# Designing a minibinder against the PE-PPE domain of PE3

The target was the PE-PPE domain of PE family protein PE3 from Mycobacterium tuberculosis.

Target sequence: PVAQYTPEQWWPFIGNLSLDQSIAQGVTLLNNGINAELQNGHDVVVFGYSQSAAVATNEIRALMALPPGQAPDPSRLAFTLIGNINNPNGGVLERYVGLYLPFLDMSFNGATPPDSPYQTYMYTGQYDGYAHNPQYPLNILSDLNAFMGIRWVHNAYPFTAAEVANAVPLPTSPGYTGNTHYYMFLTQDLPLLQPIRAIPFVGTPIAELIQPDLRVLVDLGY

Starting binder: QYGFDPENVRIIQILNVKRDGVEVIEVVVLRIDEDGRVVPDDPVDDQVQEQVDKFAPPLEFLFQ

Here is the predicted structure of the unmutated complex.
Amino acid sequence: PVAQYTPEQWWPFIGNLSLDQSIAQGVTLLNNGINAELQNGHDVVVFGYSQSAAVATNEIRALMALPPGQAPDPSRLAFTLIGNINNPNGGVLERYVGLYLPFLDMSFNGATPPDSPYQTYMYTGQYDGYAHNPQYPLNILSDLNAFMGIRWVHNAYPFTAAEVANAVPLPTSPGYTGNTHYYMFLTQDLPLLQPIRAIPFVGTPIAELIQPDLRVLVDLGY
Amino acid sequence: QYGFDPENVRIIQILNVKRDGVEVIEVVVLRIDEDGRVVPDDPVDDQVQEQVDKFAPPLEFLFQ
């Protein structure tokens, strides 16, 4: 079977560090790793999933803040981000930017910069509760679907060649000339209906009966 | 997609690894071997290897 990816290894704590502290530590380590490999003559791709995508986001911000000529050459450094919680197109850290949760020491610090000079490929599962969070929180159905999307989408990204090839490109705003490319894995089965599908024999037919109408209601929140 | 030579590219990944009951963040550098697999560039211990086995990207994320 395919390896399972579980978010408890990422959130909210790593050892005794808060989330913000863990991300800051990750940025330092990532920056050192990038520079070491570039100095050794290699081109570098940063691969970030979930919390690691947040680390990559903050690394991009740090590189963009460097004086001209001090940042890595954009022709030698690229990023691939999966389930990015800072996704400009629905990441929870972007949806609620400006929020701070004191007991978790957790900052919602906004989108991965779309004007980054580094080629970036973002893959997002439809209804991923962290990377594709609803924009209209008063739609309770979409909120519940997003919660279920943590287990059924965020924790279940496909890592096979065939599945990656099926990601669909998402359009960018007219006039966008930046370096970020967005892809979505469409989610055929609403996460909200997964508990029903688990009922032996009858669950799948029941879920298929109600899903077309329920999807209309759920999608209104996105 | 990046235009990088597979023999020269390095993939950098940030992984959570459990050390003596404490989760710590570690950087892992990966390369592409002669069979097209994404593998650690230098030898890693069993705990890091377990995380690499779970989270290393297929080439298709890197070269589509």
């Amino acid at each position: 079977p395919v390896a399972q990816y579980t978010p408890e290894q990422w959130w909210p704590f790593i050892g005794n560090l808060s989330l913000d502290q863990s991300i800051a530590q990750g940025v330092t380590l990532l920056n050192n790793g990038i520079n070491a490999e570039l100095q050794n003559g290699h081109d570098v791709v940063v691969f970030g999933y979930s919390q690691s995508a947040a680390v990559a986001t903050n690394e991009i911000r740090a590189l963009m803040a460097l004086p001209p000529g001090q940042a890595p050459d954009p022709s030698r450094l690229a990023f691939t981000l999966i389930g990015n919680i800072n996704n400009p197109n629905g990441g929870v850290l972007e949806r609620y930017v400006g929020l701070y949760l004191p007991f978790l020491d957790m900052s919602f610090n906004g989108a991965t910069p779309p004007d980054s000079p580094y080629q970036t490929y973002m893959y997002t599962g439809q209804y991923d509760g962290y990377a594709h969070n609803p924009q209209y929180p008063l739609n309770i159905l979409s909120d519940l679907n997003a919660f279920m999307g943590i287990r059924w989408v965020h924790n279940a990204y496909p890592f096979t060649a065939a599945e990656v090839a099926n990601a669909v490109p998402l359009p960018t705003s007219p006039g966008y000339t930046g370096n970020t490319h967005y892809y979505m894995f469409l989610t055929q089965d609403l996460p909200l209906l997964q508990p029903i599908r688990a009922i032996p024999f009858v669950g799948t037919p029941i879920a298929e009966l109600i899903q077309p109408d329920l999807r209309v209601l759920v999608d209104l929140g996105y | 997609q990046y235009g990088f030579d597979p023999e020269n590219v390095r993939i950098i990944q940030i992984l959570n690894v459990k050390r003596d009951g404490v989760e710590v963040i570690e950087v892992v550098v990966l390369r592409i071997d002669e069979d097209g697999r994404v593998v650690p560039d230098d030898p890693v211990d069993d705990q890091v290897q377990e995380q690499v086995d779970k989270f290393a990207p297929p080439l298709e994320f890197l070269f589509q």

All structures and binding outcomes here were computed, not measured.

## The N-terminal loop and first strand

The first mutant changed Y to R at binder position 2 and was predicted to bind better than the starting design. The tyrosine had touched target V45, A78 and Y121 and hydrogen-bonded to T80. Arginine kept only Y121, so the contacts did not explain the gain. R2 was carried forward.

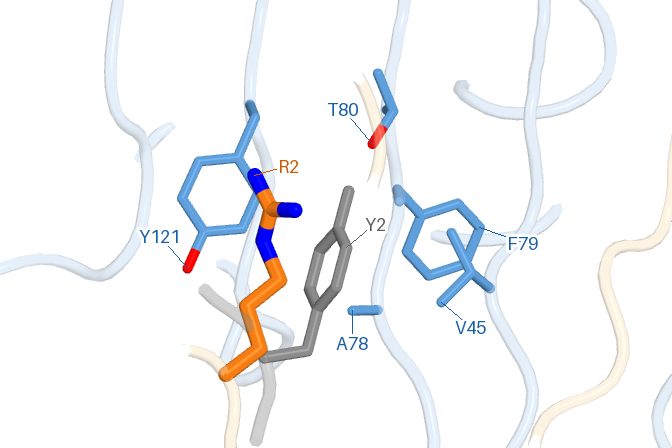
Y to R at position 2 near target V45, A78, T80 and Y121, with the old side chain gray, the new one orange and target residues blue. In every panel, a dashed line is a polar contact in that particular model; the discussion ignores those that don't recur across predictions.

Next came I to Y at position 12 with L to I at position 62, giving a looser predicted binder than the best design so far. Tyrosine preserved the backbone pairing with target V45 and F47 but traded I34 and V44 for E37 and V46, while binder I62 settled against target V45. Neither substitution could be blamed alone, and both were dropped.

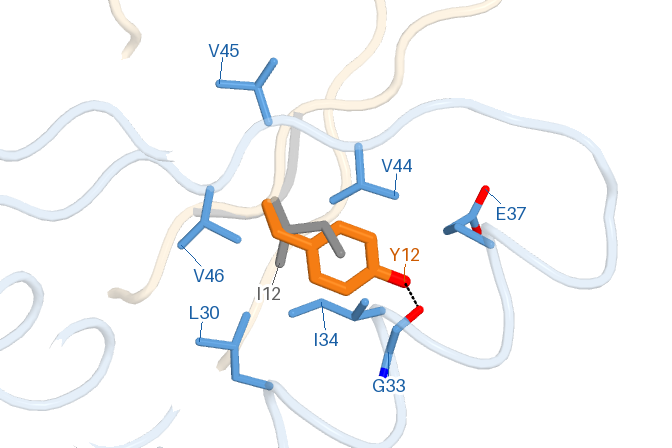
I to Y at position 12, beside target L30, G33, I34 and E37.

For R to F at position 2, predicted affinity was about unchanged, so R2 stayed. Phenylalanine kept target Y121 and added V45, A78 and Q119. The tie suggested that this position did not require a positive charge.

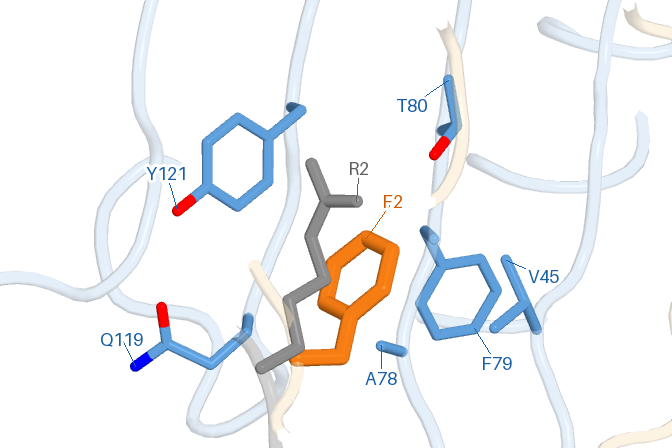
R to F at position 2, with target V45, A78, Q119 and Y121.

Changing Q to W at position 13 made predicted binding slightly weaker. Both side chains touched target F47, but binder F61 lost its contact with that ring, and binder I14 lost its backbone hydrogen bond to target S52. The bulky indole may have disturbed its neighbours.

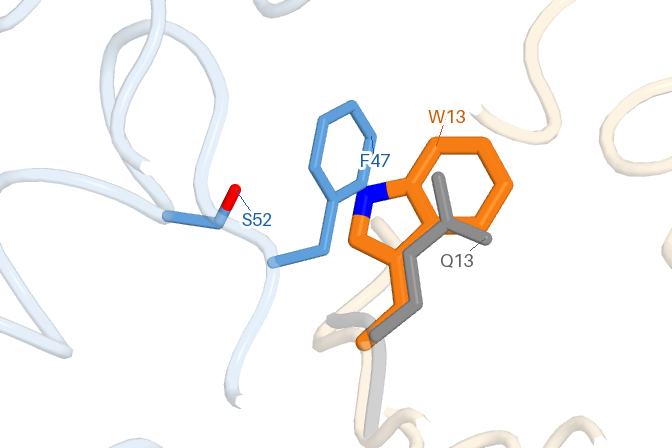
Q to W at position 13, near target F47 and S52.

Q to M at position 1 with L to M at position 15 came out slightly better in the prediction, and both were kept. Glutamine had only grazed target Y121, whereas methionine lay against V45, A78 and Y121, a plausible fit for a flexible, nonpolar chain. Binder M15 made no steady target contact, but the effects of the two substitutions were not separated.

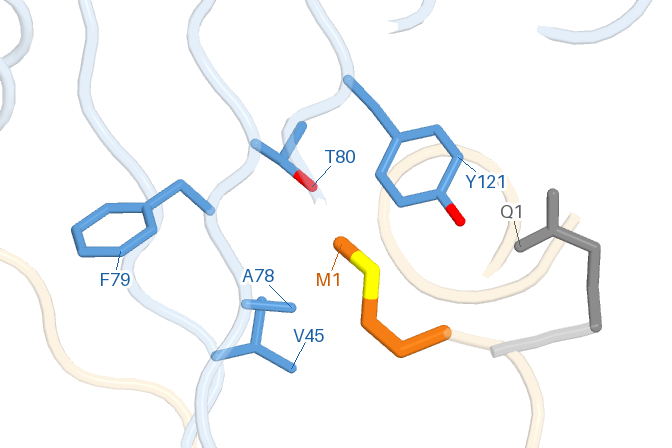
Q to M at position 1 near target V45, A78 and Y121, with the old binder laid onto the new pose.

With R to T at position 10, the result was a looser predicted binder. Threonine kept the backbone pairing with target D43 and V45, but hydrogen-bonded to E37 instead of H42. Arginine's positive charge may have better suited the acidic E37. Binder M1 also left its hydrophobic patch.

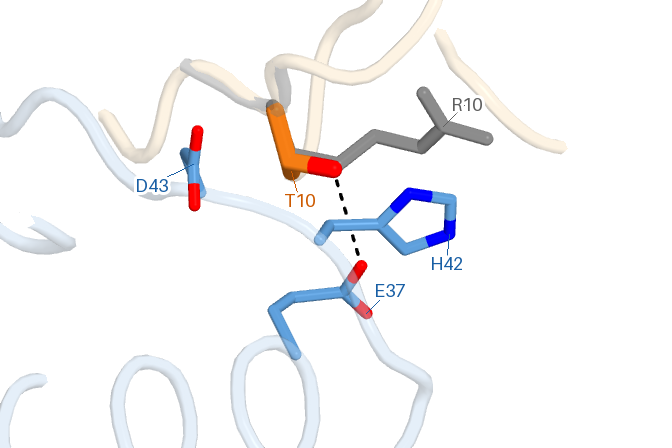
R to T at position 10, beside target E37, H42 and D43.

For M to Y at position 1, predicted affinity fell far below that of the best design so far. Tyrosine retained methionine's partners and added hydrogen bonds to target T80 and the F79 backbone, so local contacts did not explain the drop. Elsewhere, binder E23 approached target E8, a possible source of repulsion.

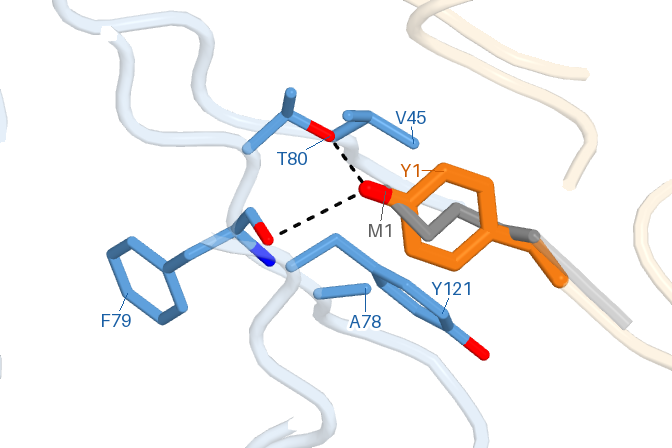
M to Y at position 1, with target V45, A78, F79, T80 and Y121.

## The helix and the loops near either end

Substituting P to I at position 57 made no real difference to predicted binding, and proline stayed. Both residues rested against target F47, so the branched side chain found no new partner.

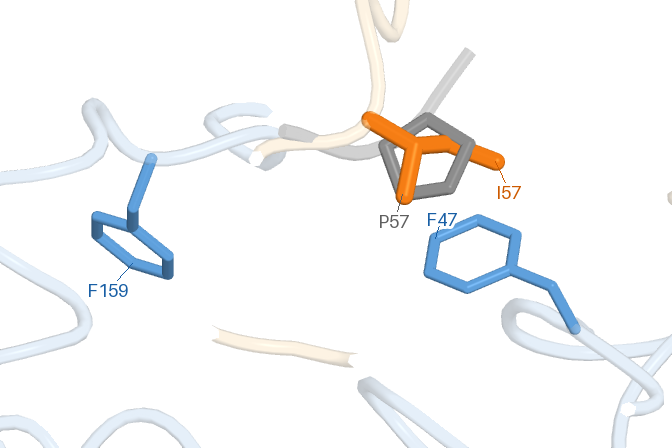
P to I at position 57, near target F47 and F159.

Q to L at position 64 was computed as equivalent to the best design so far and was not kept. Glutamine had touched target Y121 and hydrogen-bonded to Y123, while leucine made no lasting contact. Those terminal interactions apparently contributed little.

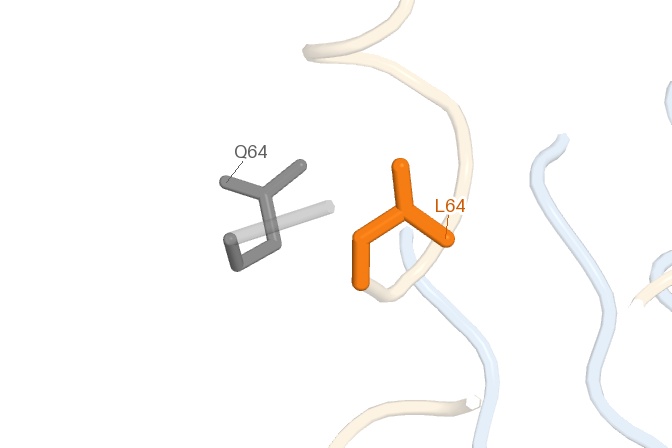
Q to L at position 64, with the old binder laid onto the new pose.

The next mutant, F to E at position 61, was modelled as a looser binder. Phenylalanine had covered a largely hydrophobic target surface including F47, I82, Y123, V164 and F185. Glutamate touched Y121 and Y183 instead, and the pose shifted, probably because burying a carboxylate on that surface was costly.

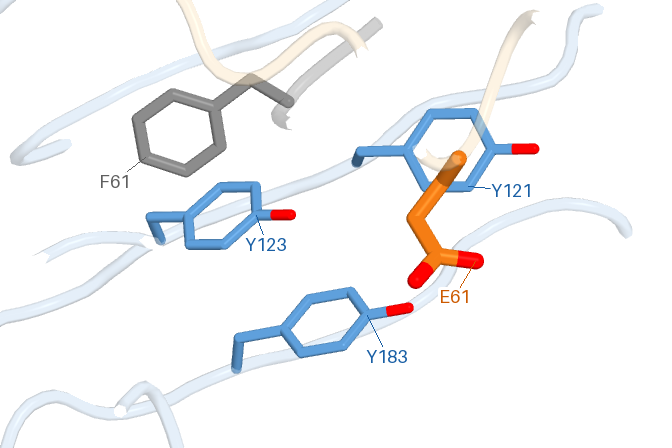
F to E at position 61 near target Y121, Y123 and Y183, with the old binder laid onto the new pose.

For N to H at position 8, predicted affinity held level, and asparagine stayed. Hydrogen bonds to target G41 and H42 gave way to backbone pairing with D43, possibly an even trade.

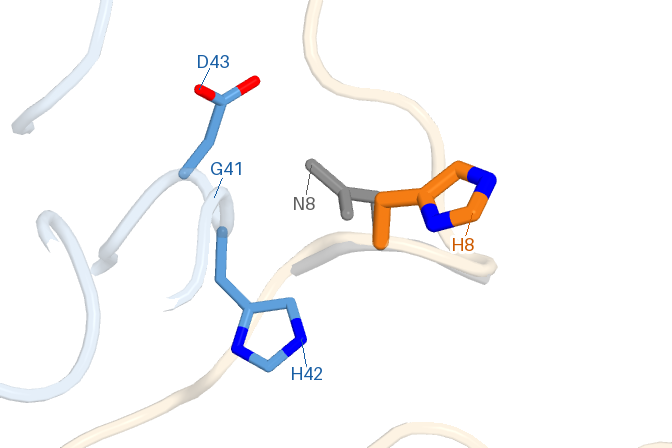
N to H at position 8, beside target G41, H42 and D43.

Changing P to F at position 58 strengthened predicted binding, and this mutant became the best design so far. Proline had touched only target F159. Phenylalanine reached F47, T80, I82, Y123 and V164, much of the surface that binder F61 had occupied. The pose shifted, and binder I14 gained backbone pairing with target F47. Aromatic burial and extended strand pairing may both have helped.

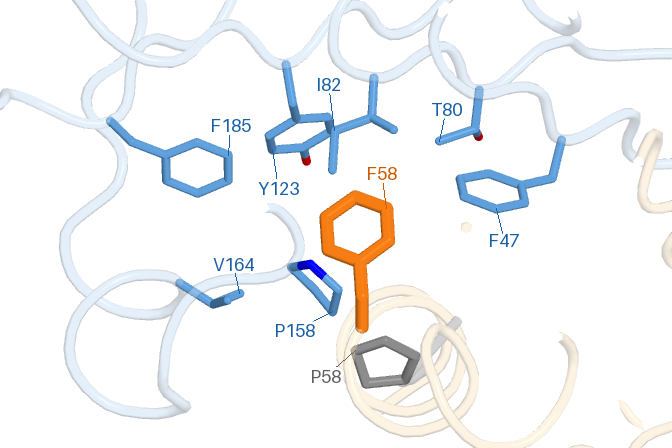
P to F at position 58, among target F47, T80, I82, Y123 and V164.

## The two strands and the N-terminus

V to T at position 27 tied with the best design so far in the prediction, so valine stayed. The similarly shaped side chains both touched target L29 and L30, and the added hydroxyl seemed merely tolerated.

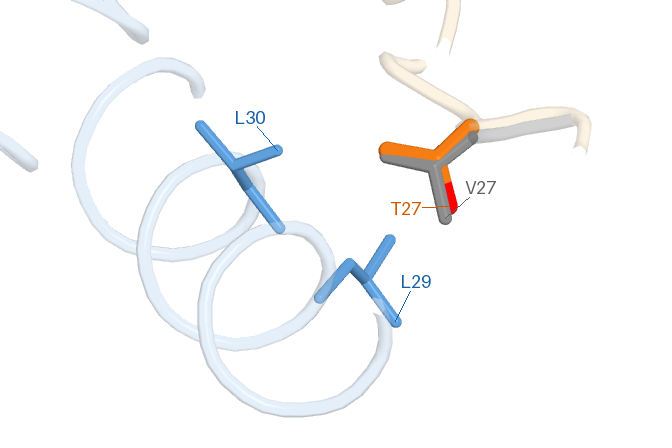
V to T at position 27, against target L29 and L30.

Then came I to H at position 12, giving a binder predicted to be about as tight, and isoleucine was retained. Histidine exchanged target L30 and I34 for E37 and V46 while preserving the backbone pairing, which may have mattered more than the exact side-chain contacts.

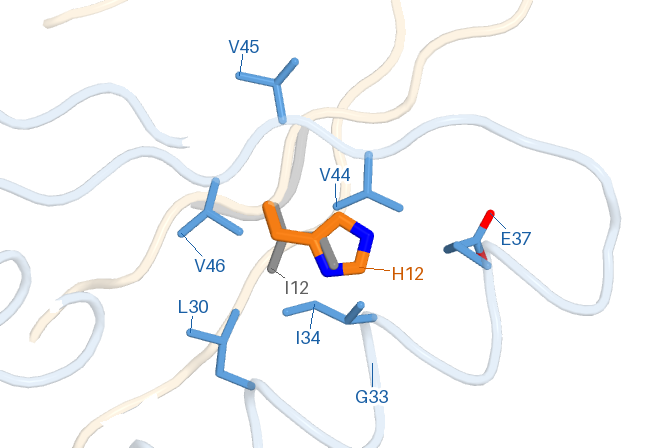
I to H at position 12, near target G33, E37, V44 and V46.

For M to L at position 1, predicted affinity declined. Both residues touched target V45 and Y121, so these contacts offered no explanation for the loss.

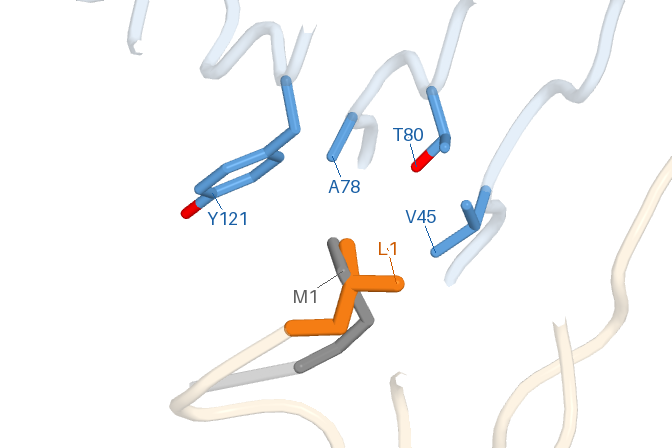
M to L at position 1, with target V45, A78, T80 and Y121.

## The interface as a whole

The overall best design combined Q to M at position 1, Y to R at position 2, L to M at position 15 and P to F at position 58. It was predicted to bind far better than the start, with a confidently modelled interface.

Final sequence: MRGFDPENVRIIQIMNVKRDGVEVIEVVVLRIDEDGRVVPDDPVDDQVQEQVDKFAPFLEFLFQ

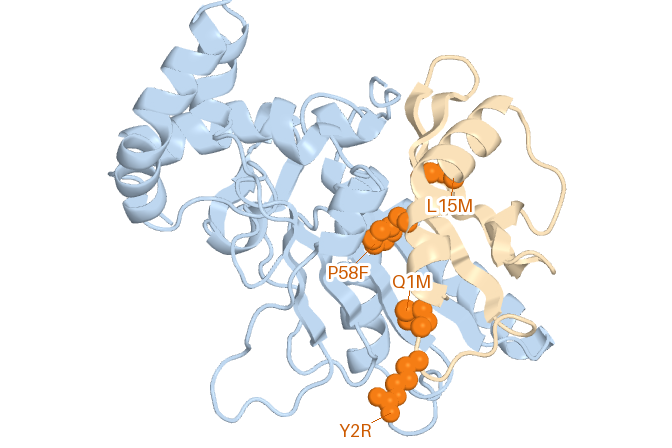
The final complex, with the target pale blue, the binder pale orange and side chains that differ from the start as orange spheres.

The predictions favored a binder strand whose backbone paired with target D43, V45 and F47 through positions 10, 12 and 14. Arginine was preferred over threonine at position 10, either isoleucine or histidine served at 12, and binder I14 lay against nonpolar target residues. On the helix, they favored phenylalanine at 58, facing the hydrophobic surface around target F47, I82 and Y123, supported by binder F55 and F61. At the N-terminus, methionine fared best at position 1, and arginine or phenylalanine at 2.

They disfavored glutamate at binder position 61, tyrosine at 12 combined with isoleucine at 62, leucine and especially tyrosine at 1, and, mildly, tryptophan at 13. Extra hydrogen bonds alone were a poor guide to predicted binding.